Scientist: The target is an mRNA interferase from Alkalibacterium: MSIPESGDIILVSLDPTKGHEQGGYRPCLVISQTYYNKRVNMCVVLPITHSKKGYPFEVELPSSLKTDGVILTDSINTIDIKARSFKIIETVPDKLLNKCRNNVSKLLGT
The starting binder is a nanobody, numbered sequentially along its chain: DVQLVESGGGLVQPGGSLRLSCAASESISSGWALAWYRQGPGEQRELVAVIIGSDFTDYADSVKGRFTISRDNAKNMVYLLMSNLRPEDTAVYYCNRDPDDPWGQGTQVTVSS

A model of the two together, with the target as the first chain:
């Protein structure tokens, strides 16, 4: 079983209820360190959406990726990768990952 | 924005078949899942089938072996082939890609003897 790594986009259900999936699958960017993900079988992710509102914490995905939309860098989520269905789609360039992590740092005051 | 329009529903006898269609107004990037949901009378909307890219599909347990999701990227279409239909499959069927998108009108499937 592959473990999500830093910079991966994964398709995952945000509904924690197994067998009663009602929210569909959403792409999310993994921002937590790969070491952390492997050790605890969890990852910290930022959701991706097409519902653009023009907020400063929205980061556009480059057209070169399989996934389009904006990354919501102010919507931090923790995913239990043993409890959720997911599929690893692609890995983003380091520059994009770093931009998203920097936005999270600004949000947290660090 | 991509618009998704459902069609192909109707009245069918138990054991029958229908193919639902979901027409997209433009191509949908491969990093997004496409899914069919259904909502029966007085019930919550539930996920029925999902397709990711061209080669990953998954289904609700209640429809496994009877329903098949597929896509035709050249035509911007997603399909749900429903076989061996039962009265409990009666519902309004919706297609969607982004849960934040508004839901369409759906297409009614009624399975009745």
């Amino acid at each position: 079983m592959s473990i999500p790594e830093s910079g991966d986009i994964i398709l995952v259900s945000l509904d924690p209820t197994k067998g009663h999936e009602q929210g569909g699958y959403r792409p999310c960017l993994v921002i937590s360190q790969t070491y952390y993900n492997k050790r605890v079988n969890m990852c910290v992710v930022l959701p991706i959406t097409h519902s653009k509102k023009g907020y400063p914490f929205e980061v556009e995905l480059p057209s070169s990726l399989k996934t389009d939309g904006v990354i919501l860098t102010d919507s931090i989520n923790t995913i239990d990768i043993k409890a959720r269905s997911f599929k690893i789609i692609e890995t983003v360039p380091d520059k994009l990952l770093n931009k998203c992590r920097n936005n999270v740092s600004k949000l947290l005051g660090t | 924005d991509v618009q998704l329009v459902e069609s192909g529903g109707g009245l069918v006898q138990p054991g029958g078949s229908l193919r639902l269609s979901c027409a997209a107004s433009e191509s949908i990037s491969s990093g997004w899942a496409l899914a069919w949901y259904r909502q029966g009378p007085g019930e919550q909307r539930e996920l029925v089938a999902v397709i990711i890219g061209s080669d990953f599909t998954d289904y609700a347990d209640s429809v496994k072996g009877r329903f098949t999701i597929s896509r035709d990227n050249a035509k911007n279409m997603v399909y749900l082939l429903m076989s061996n239909l039962r009265p409990e499959d009666t519902a309004v069927y919706y297609c969607n890609r982004d849960p934040d998108d508004p839901w369409g009108q759906g297409t009614q499937v009624t399975v009745s003897s």

Colleague: All the structures and effects we discuss come from computational prediction, and real binding may differ.

Scientist: In the first trial, is S29A+F56S tolerated without loss of predicted affinity?

Colleague: Yes, and predicted affinity even improves. In CDR1, S29 hydrogen-bonds to the target's D68 and K66 backbone. A29 simply rests against D68, while the neighbouring S30 gains a backbone hydrogen bond to K66. In CDR2, F56 lies against the target's K87, which the smaller serine hardly reaches. Either substitution could be responsible. Both enter the template, the best design so far, on which each trial builds.

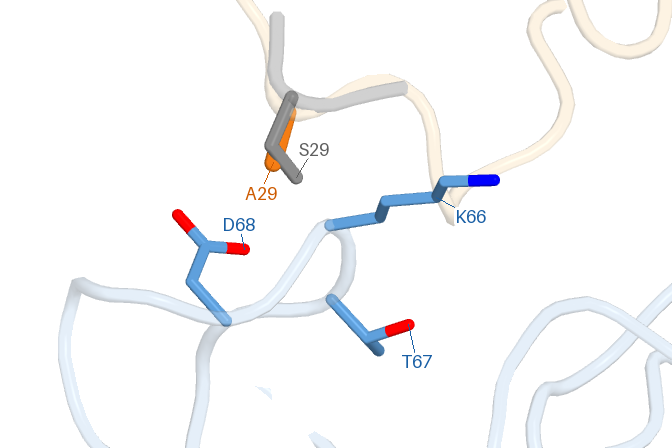
S29A beside target K66, T67 and D68, with the old side chain gray, the new one orange and target residues blue. Here and below, any dashes link polar atoms that lie close in one sampled model; the text counts only contacts that most of the models share.

Scientist: Would you expect W32Y to destabilise the complex?

Colleague: Yes, the complex is likely much less stable. W32 in CDR1 nestles among the target's P27, I48, T49, H50 and T67, and hydrogen-bonds to H50 and to both the side chain and backbone of D68. With tyrosine, no reliable binding arrangement emerges. A single aromatic ring probably cannot reproduce the indole's combination of broad surface and hydrogen-bond geometry.

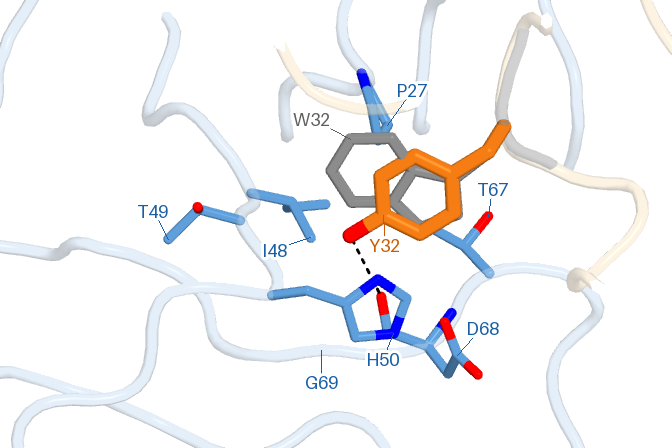
W32Y among target P27, I48, T49, H50 and D68.

Scientist: Does S30P+D100Q weaken binding in the model?

Colleague: Yes, sharply. Proline still touches the target's K66, but it has no amide hydrogen, and the backbone bond at position 30 disappears. In CDR3, D100 forms a salt bridge with target R26 and a hydrogen bond with T49, whereas neutral glutamine keeps only a hydrogen bond to R26. The binder's W32 and D98 also each lose a hydrogen bond to target H50, so the damage may come from either loop.

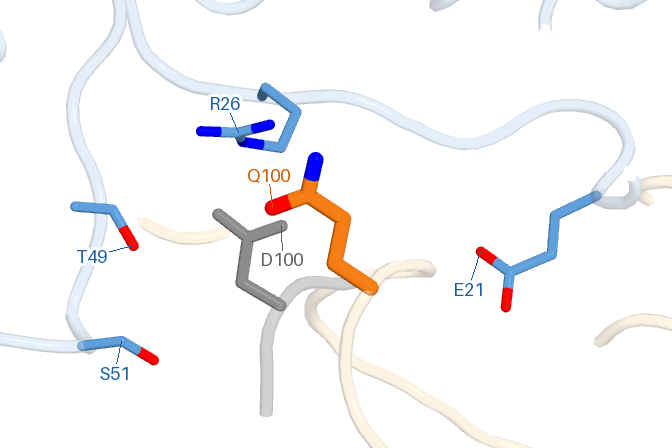
D100Q near target R26, T49 and S51.

Scientist: Is W32S+S56V tolerated?

Colleague: No, much of the predicted affinity is lost, and the nanobody's placement becomes uncertain. Serine is far too small to cover the tryptophan's site between target P27, H50 and D68, while S56 only grazes target K87 to begin with. Given the tyrosine result, I suspect position 32, though valine's effect is not separated out.

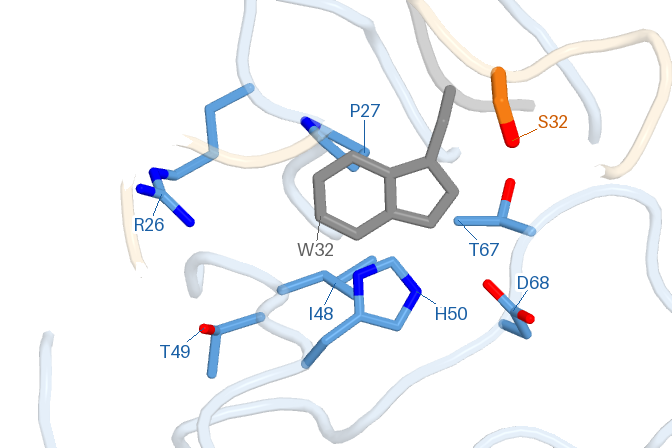
W32S overlaid on the template's pose, among target P27, I48, H50 and D68.

Scientist: Would you expect A29S+S30G to destabilise the complex?

Colleague: Yes, it is likely destabilised a great deal. Restoring S29 brings back its hydrogen bonds to the target's D68 and K66 backbone, but G30 loses its own backbone bond and scarcely meets K66. Glycine may leave CDR1 too flexible, although the two effects cannot be told apart. Regaining hydrogen bonds at one position does not guarantee a better interface.

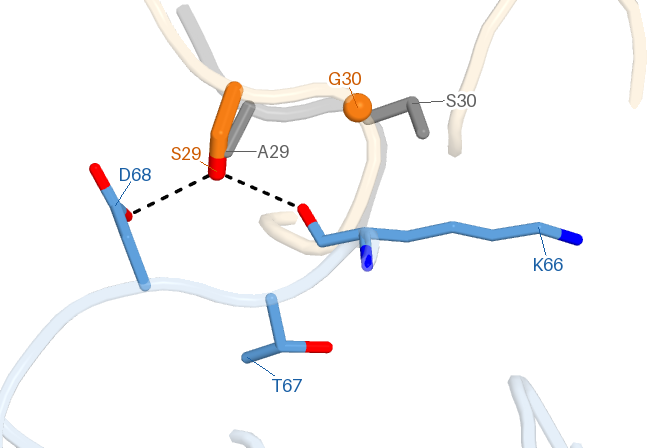
A29S+S30G beside target K66, T67 and D68.

Scientist: Does P99E+D101N weaken predicted binding?

Colleague: Yes, severely. Both positions are in CDR3, where P99 leans on the target's L14 and D101 just brushes its H50. The variant has no trustworthy docked position. Glutamate would put a charge beside a hydrophobic leucine and among the binder's acidic D98 and D100, which might be costly, but the asparagine could also contribute.

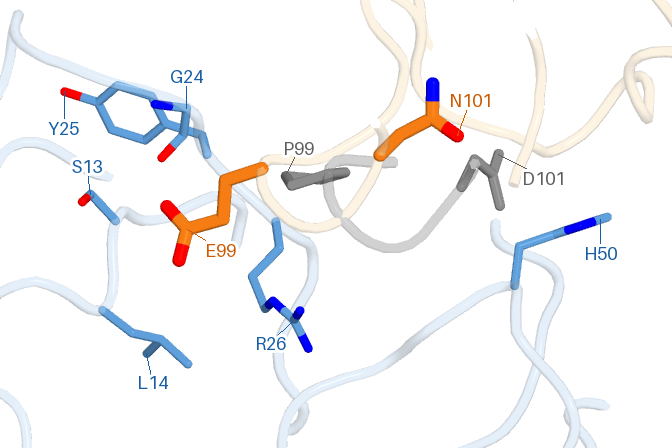
P99E+D101N near target L14, R26 and H50.

Scientist: Is G31L tolerated?

Colleague: No, predicted affinity falls steeply. G31 in CDR1 makes a backbone-to-backbone hydrogen bond with the target's K66, immediately before the binder's W32. With leucine, the model cannot settle on a complex. Such a close approach may leave no room for a side chain, or may need backbone angles that only glycine adopts easily.

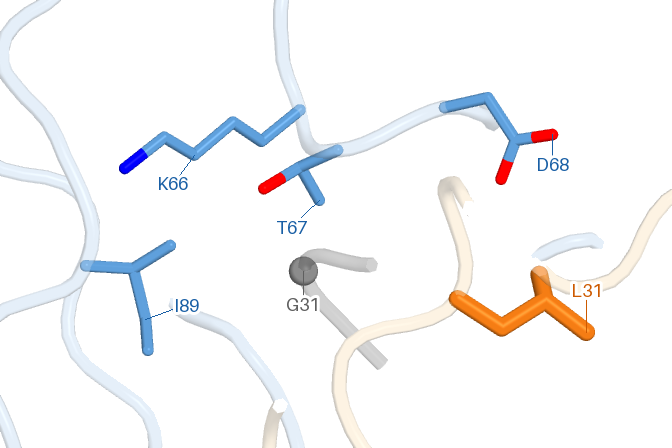
G31L overlaid on the template's pose, near target K66, T67, D68 and I89.

Scientist: Would you expect G31A+P99A to destabilise the complex?

Colleague: Yes, the expected loss of stability is large, and no convincing binding mode remains. Alanine adds a methyl group where G31 meets the target's K66 backbone, and removes the proline ring that sits against target L14. CDR1 could be crowded or CDR3 loosened, and this pair cannot say which matters.

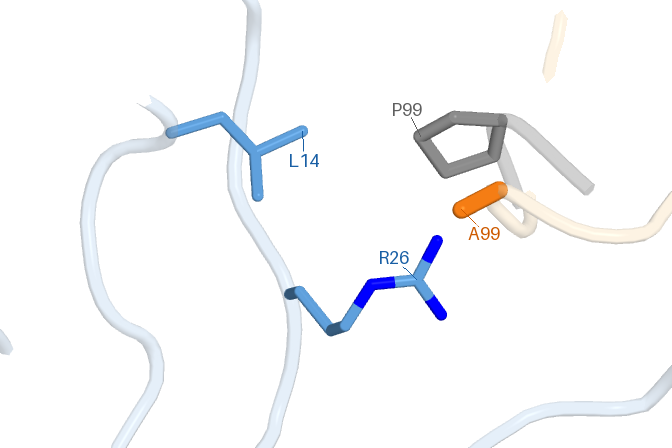
P99A overlaid on the template's pose, beside target L14 and R26.

Scientist: Does D101E weaken binding in the model?

Colleague: No, it is predicted to strengthen it. D101 in CDR3 hardly reaches the target's H50, while glutamate, one methylene longer and equally charged, lies against it. That added reach seems to outweigh the loss of a hydrogen bond between the binder's D98 and target T49. D101E joins the template.

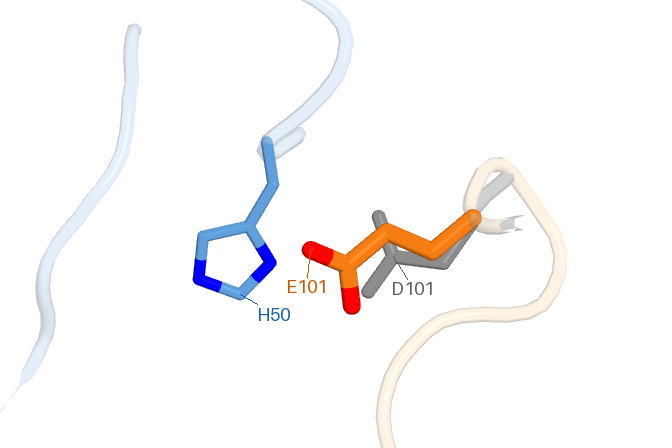
D101E beside target H50.

Scientist: Is G31D+D58Q tolerated?

Colleague: No, predicted affinity drops heavily, and the docking becomes unreliable. Aspartate brings bulk and charge to the backbone contact with target K66, not far from the target's acidic D68. D58 in CDR2 has only a glancing contact with target Y25. Losing glycine is the likelier cause, though glutamine is not tested alone.

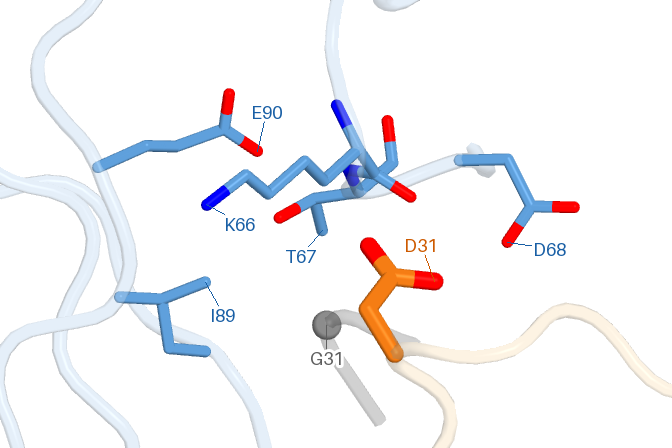
G31D near target K66, T67, D68 and I89.

Scientist: Would you expect G31N+A33W to destabilise the complex?

Colleague: Yes, it is likely far less stable, with no well-defined pose. Asparagine can often mimic glycine's backbone angles, but it still adds a side chain by target K66. A33, also in CDR1, sits against target L11, where tryptophan would need much more space. Crowding at either position is plausible.

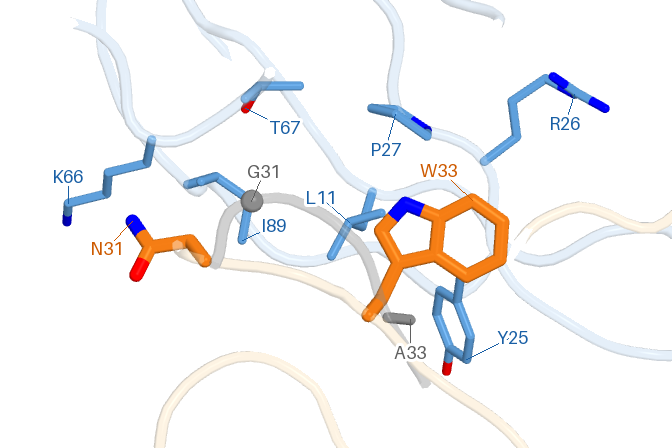
G31N+A33W overlaid on the template's pose, near target L11, Y25, P27 and K66.

Scientist: Does G31S+D100E weaken predicted binding?

Colleague: Yes, greatly, and the model finds no dependable fit. Even serine may disturb the backbone pairing with target K66. Glutamate keeps the charge D100 uses for target R26, but its extra length could misalign that salt bridge and the hydrogen bond to target T49. With glycine also replaced, the trial says little about E100 itself.

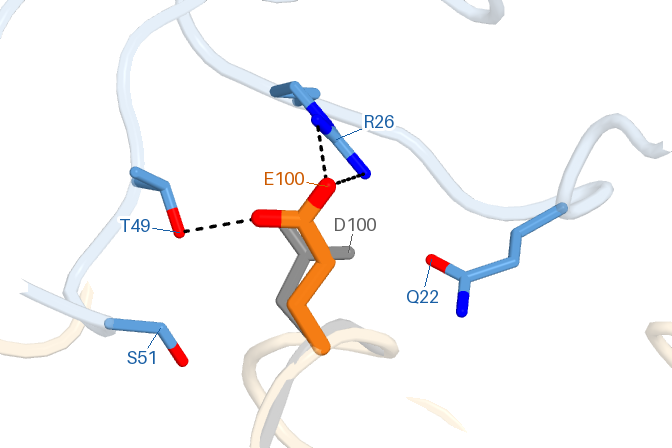
D100E near target R26, T49 and S51.

Scientist: Is S54D+P99T tolerated?

Colleague: Yes, and affinity is even predicted to rise. In this template P99 only skims the target's L14 and R26, whereas threonine hydrogen-bonds to R26, adding a polar partner for that arginine. Position 54 in CDR2 has no lasting target contact as either serine or aspartate. The new bond is a plausible explanation, but an indirect effect of D54 remains possible. Both substitutions pass into the template.

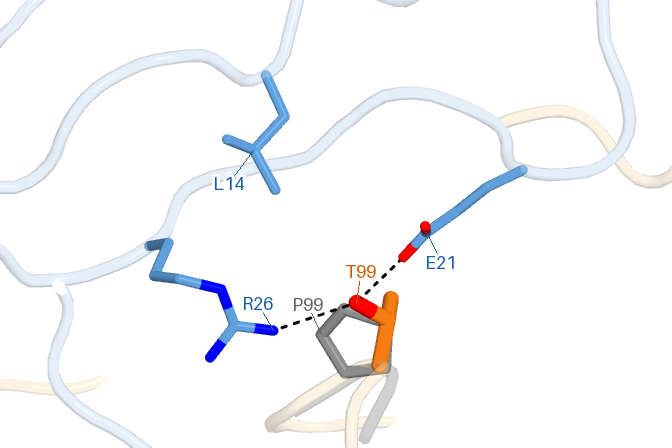
P99T beside target L14, E21 and R26.

Scientist: Would you expect R97P to destabilise the complex?

Colleague: Yes, it is likely destabilised severely. R97 in CDR3 lies along the target's H50 and hydrogen-bonds to it. With proline, no credible complex is predicted. Proline has neither the reach nor the hydrogen-bond donors of arginine, and it may also distort the stretch that presents the binder's D98 and D100 to target R26.

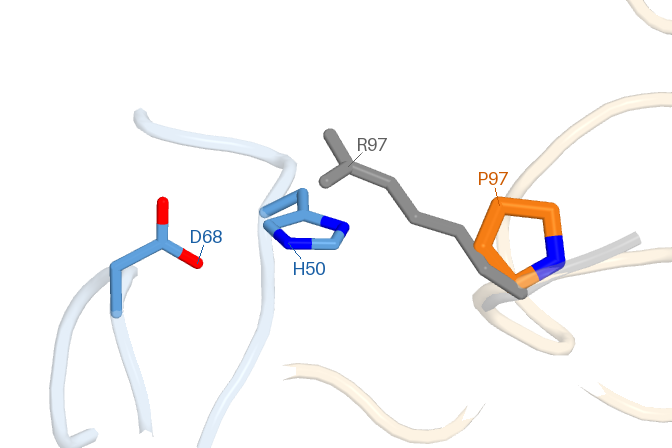
R97P near target H50 and D68.

Scientist: Does A33G weaken binding in the model?

Colleague: Yes, by a wide margin. A33 now lightly touches the target's L11 and Y25, and glycine keeps only the faint L11 contact. The binder's I52 also loses its packing against Y25, though its D58 gains a hydrogen bond to that tyrosine. These shifts seem small for so large an effect. The methyl group may support the hydrophobic patch or steady the loop carrying W32.

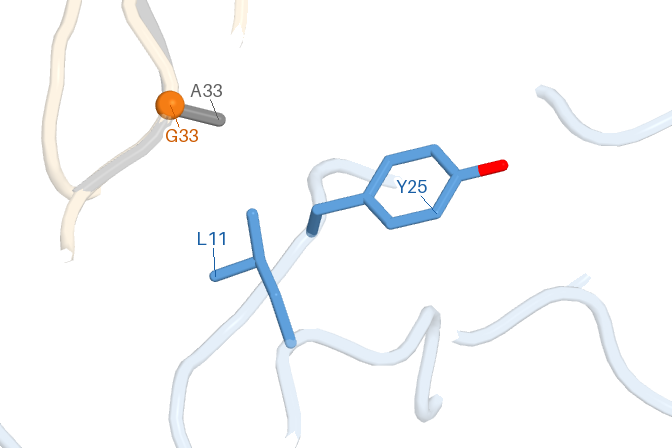
A33G beside target L11 and Y25.

Scientist: Is I52M+R97D tolerated?

Colleague: No, the predicted loss of affinity is large, and the binding orientation is left unresolved. I52 in CDR2 fits against the target's L11, Y25 and K87, and flexible methionine may fill that space less snugly. Aspartate shortens the side chain that R97 offers target H50 and reverses its charge in an already acidic loop. Losing arginine is a suspect, as with proline, but methionine may share the blame.

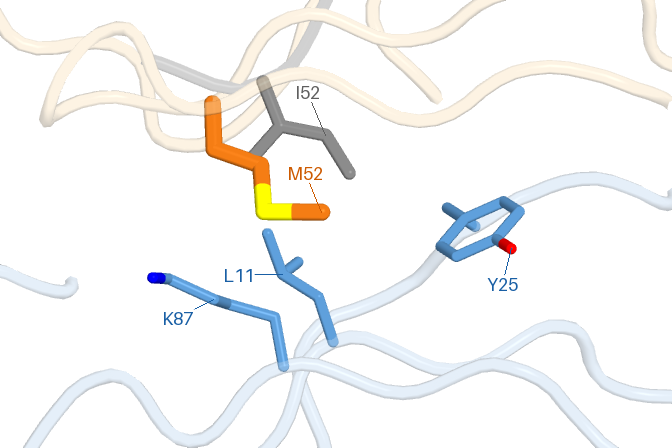
I52M among target L11, Y25 and K87.

Scientist: Would you expect G31A alone to destabilise the complex?

Colleague: Yes, it is likely much less stable. The template's backbone hydrogen bond to target K66 gives way to a complex the model cannot place with any certainty. One methyl group is enough, so the earlier G31A+P99A result need not say anything about alanine at 99.

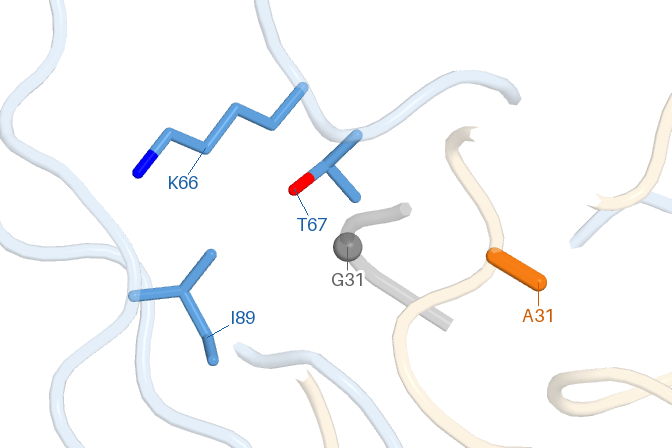
G31A overlaid on the template's pose, near target K66, T67 and I89.

Scientist: Does G31T weaken predicted binding?

Colleague: Yes, strongly, again without a reliable pose. Threonine branches right next to the backbone, restricting its angles and adding bulk where glycine pairs with target K66. Small, large, polar and charged replacements all fare alike, which suggests this position needs to have no side chain.

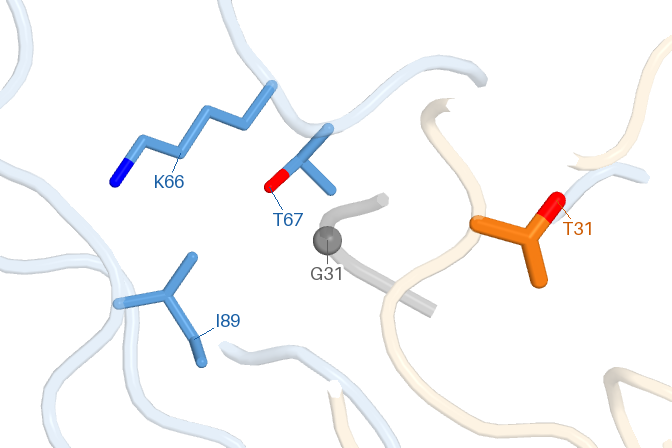
G31T overlaid on the template's pose, near target K66, T67 and I89.

Scientist: Which design comes out best overall?

Colleague: The template carrying S29A+S54D+F56S+P99T+D101E. It is predicted to bind far better than the starting nanobody, and its interface is modelled with confidence. Its sequence is: DVQLVESGGGLVQPGGSLRLSCAASESIASGWALAWYRQGPGEQRELVAVIIGDDSTDYADSVKGRFTISRDNAKNMVYLLMSNLRPEDTAVYYCNRDTDEPWGQGTQVTVSS

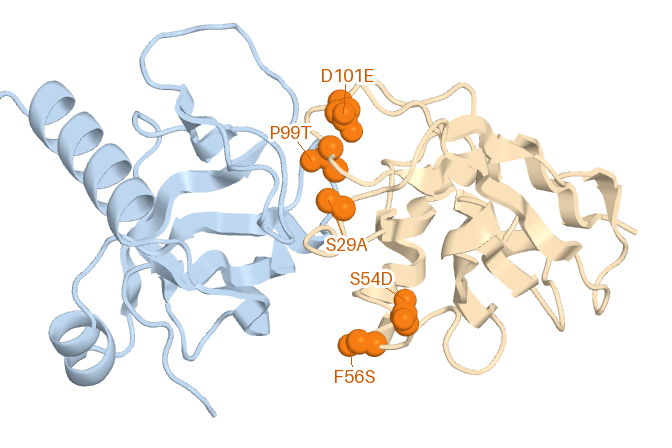
The whole final complex, with the target pale blue, the binder pale orange and the side chains that differ from the start as orange spheres.

Scientist: What does this target want from a binder?

Colleague: The predictions favour a CDR1 that pairs its backbone with target K66 through S30 and G31, then sets W32 among target P27, I48, T49, H50, T67 and D68. Glycine at 31 and tryptophan at 32 look essential, and alanine at 33 does much better than glycine.

In CDR3, they favour acidic and polar partners for target R26, with salt bridges from D98 and D100 and a hydrogen bond from T99. Target H50 is served by D98 and the long side chains of R97 and E101. Hydrophobic V50 and I52 in CDR2 cover target Y25, with I52 also reaching L11 and K87. Small residues are accommodated at 29 and 56, where alanine meets target D68 and serine ends up hydrogen-bonded to target K87.

The predictions argue against any side chain at 31, a smaller residue at 32, glycine at 33 and proline at 97. Replacing S30, I52 or D100 also calls for caution, though those substitutions appear only in pairs.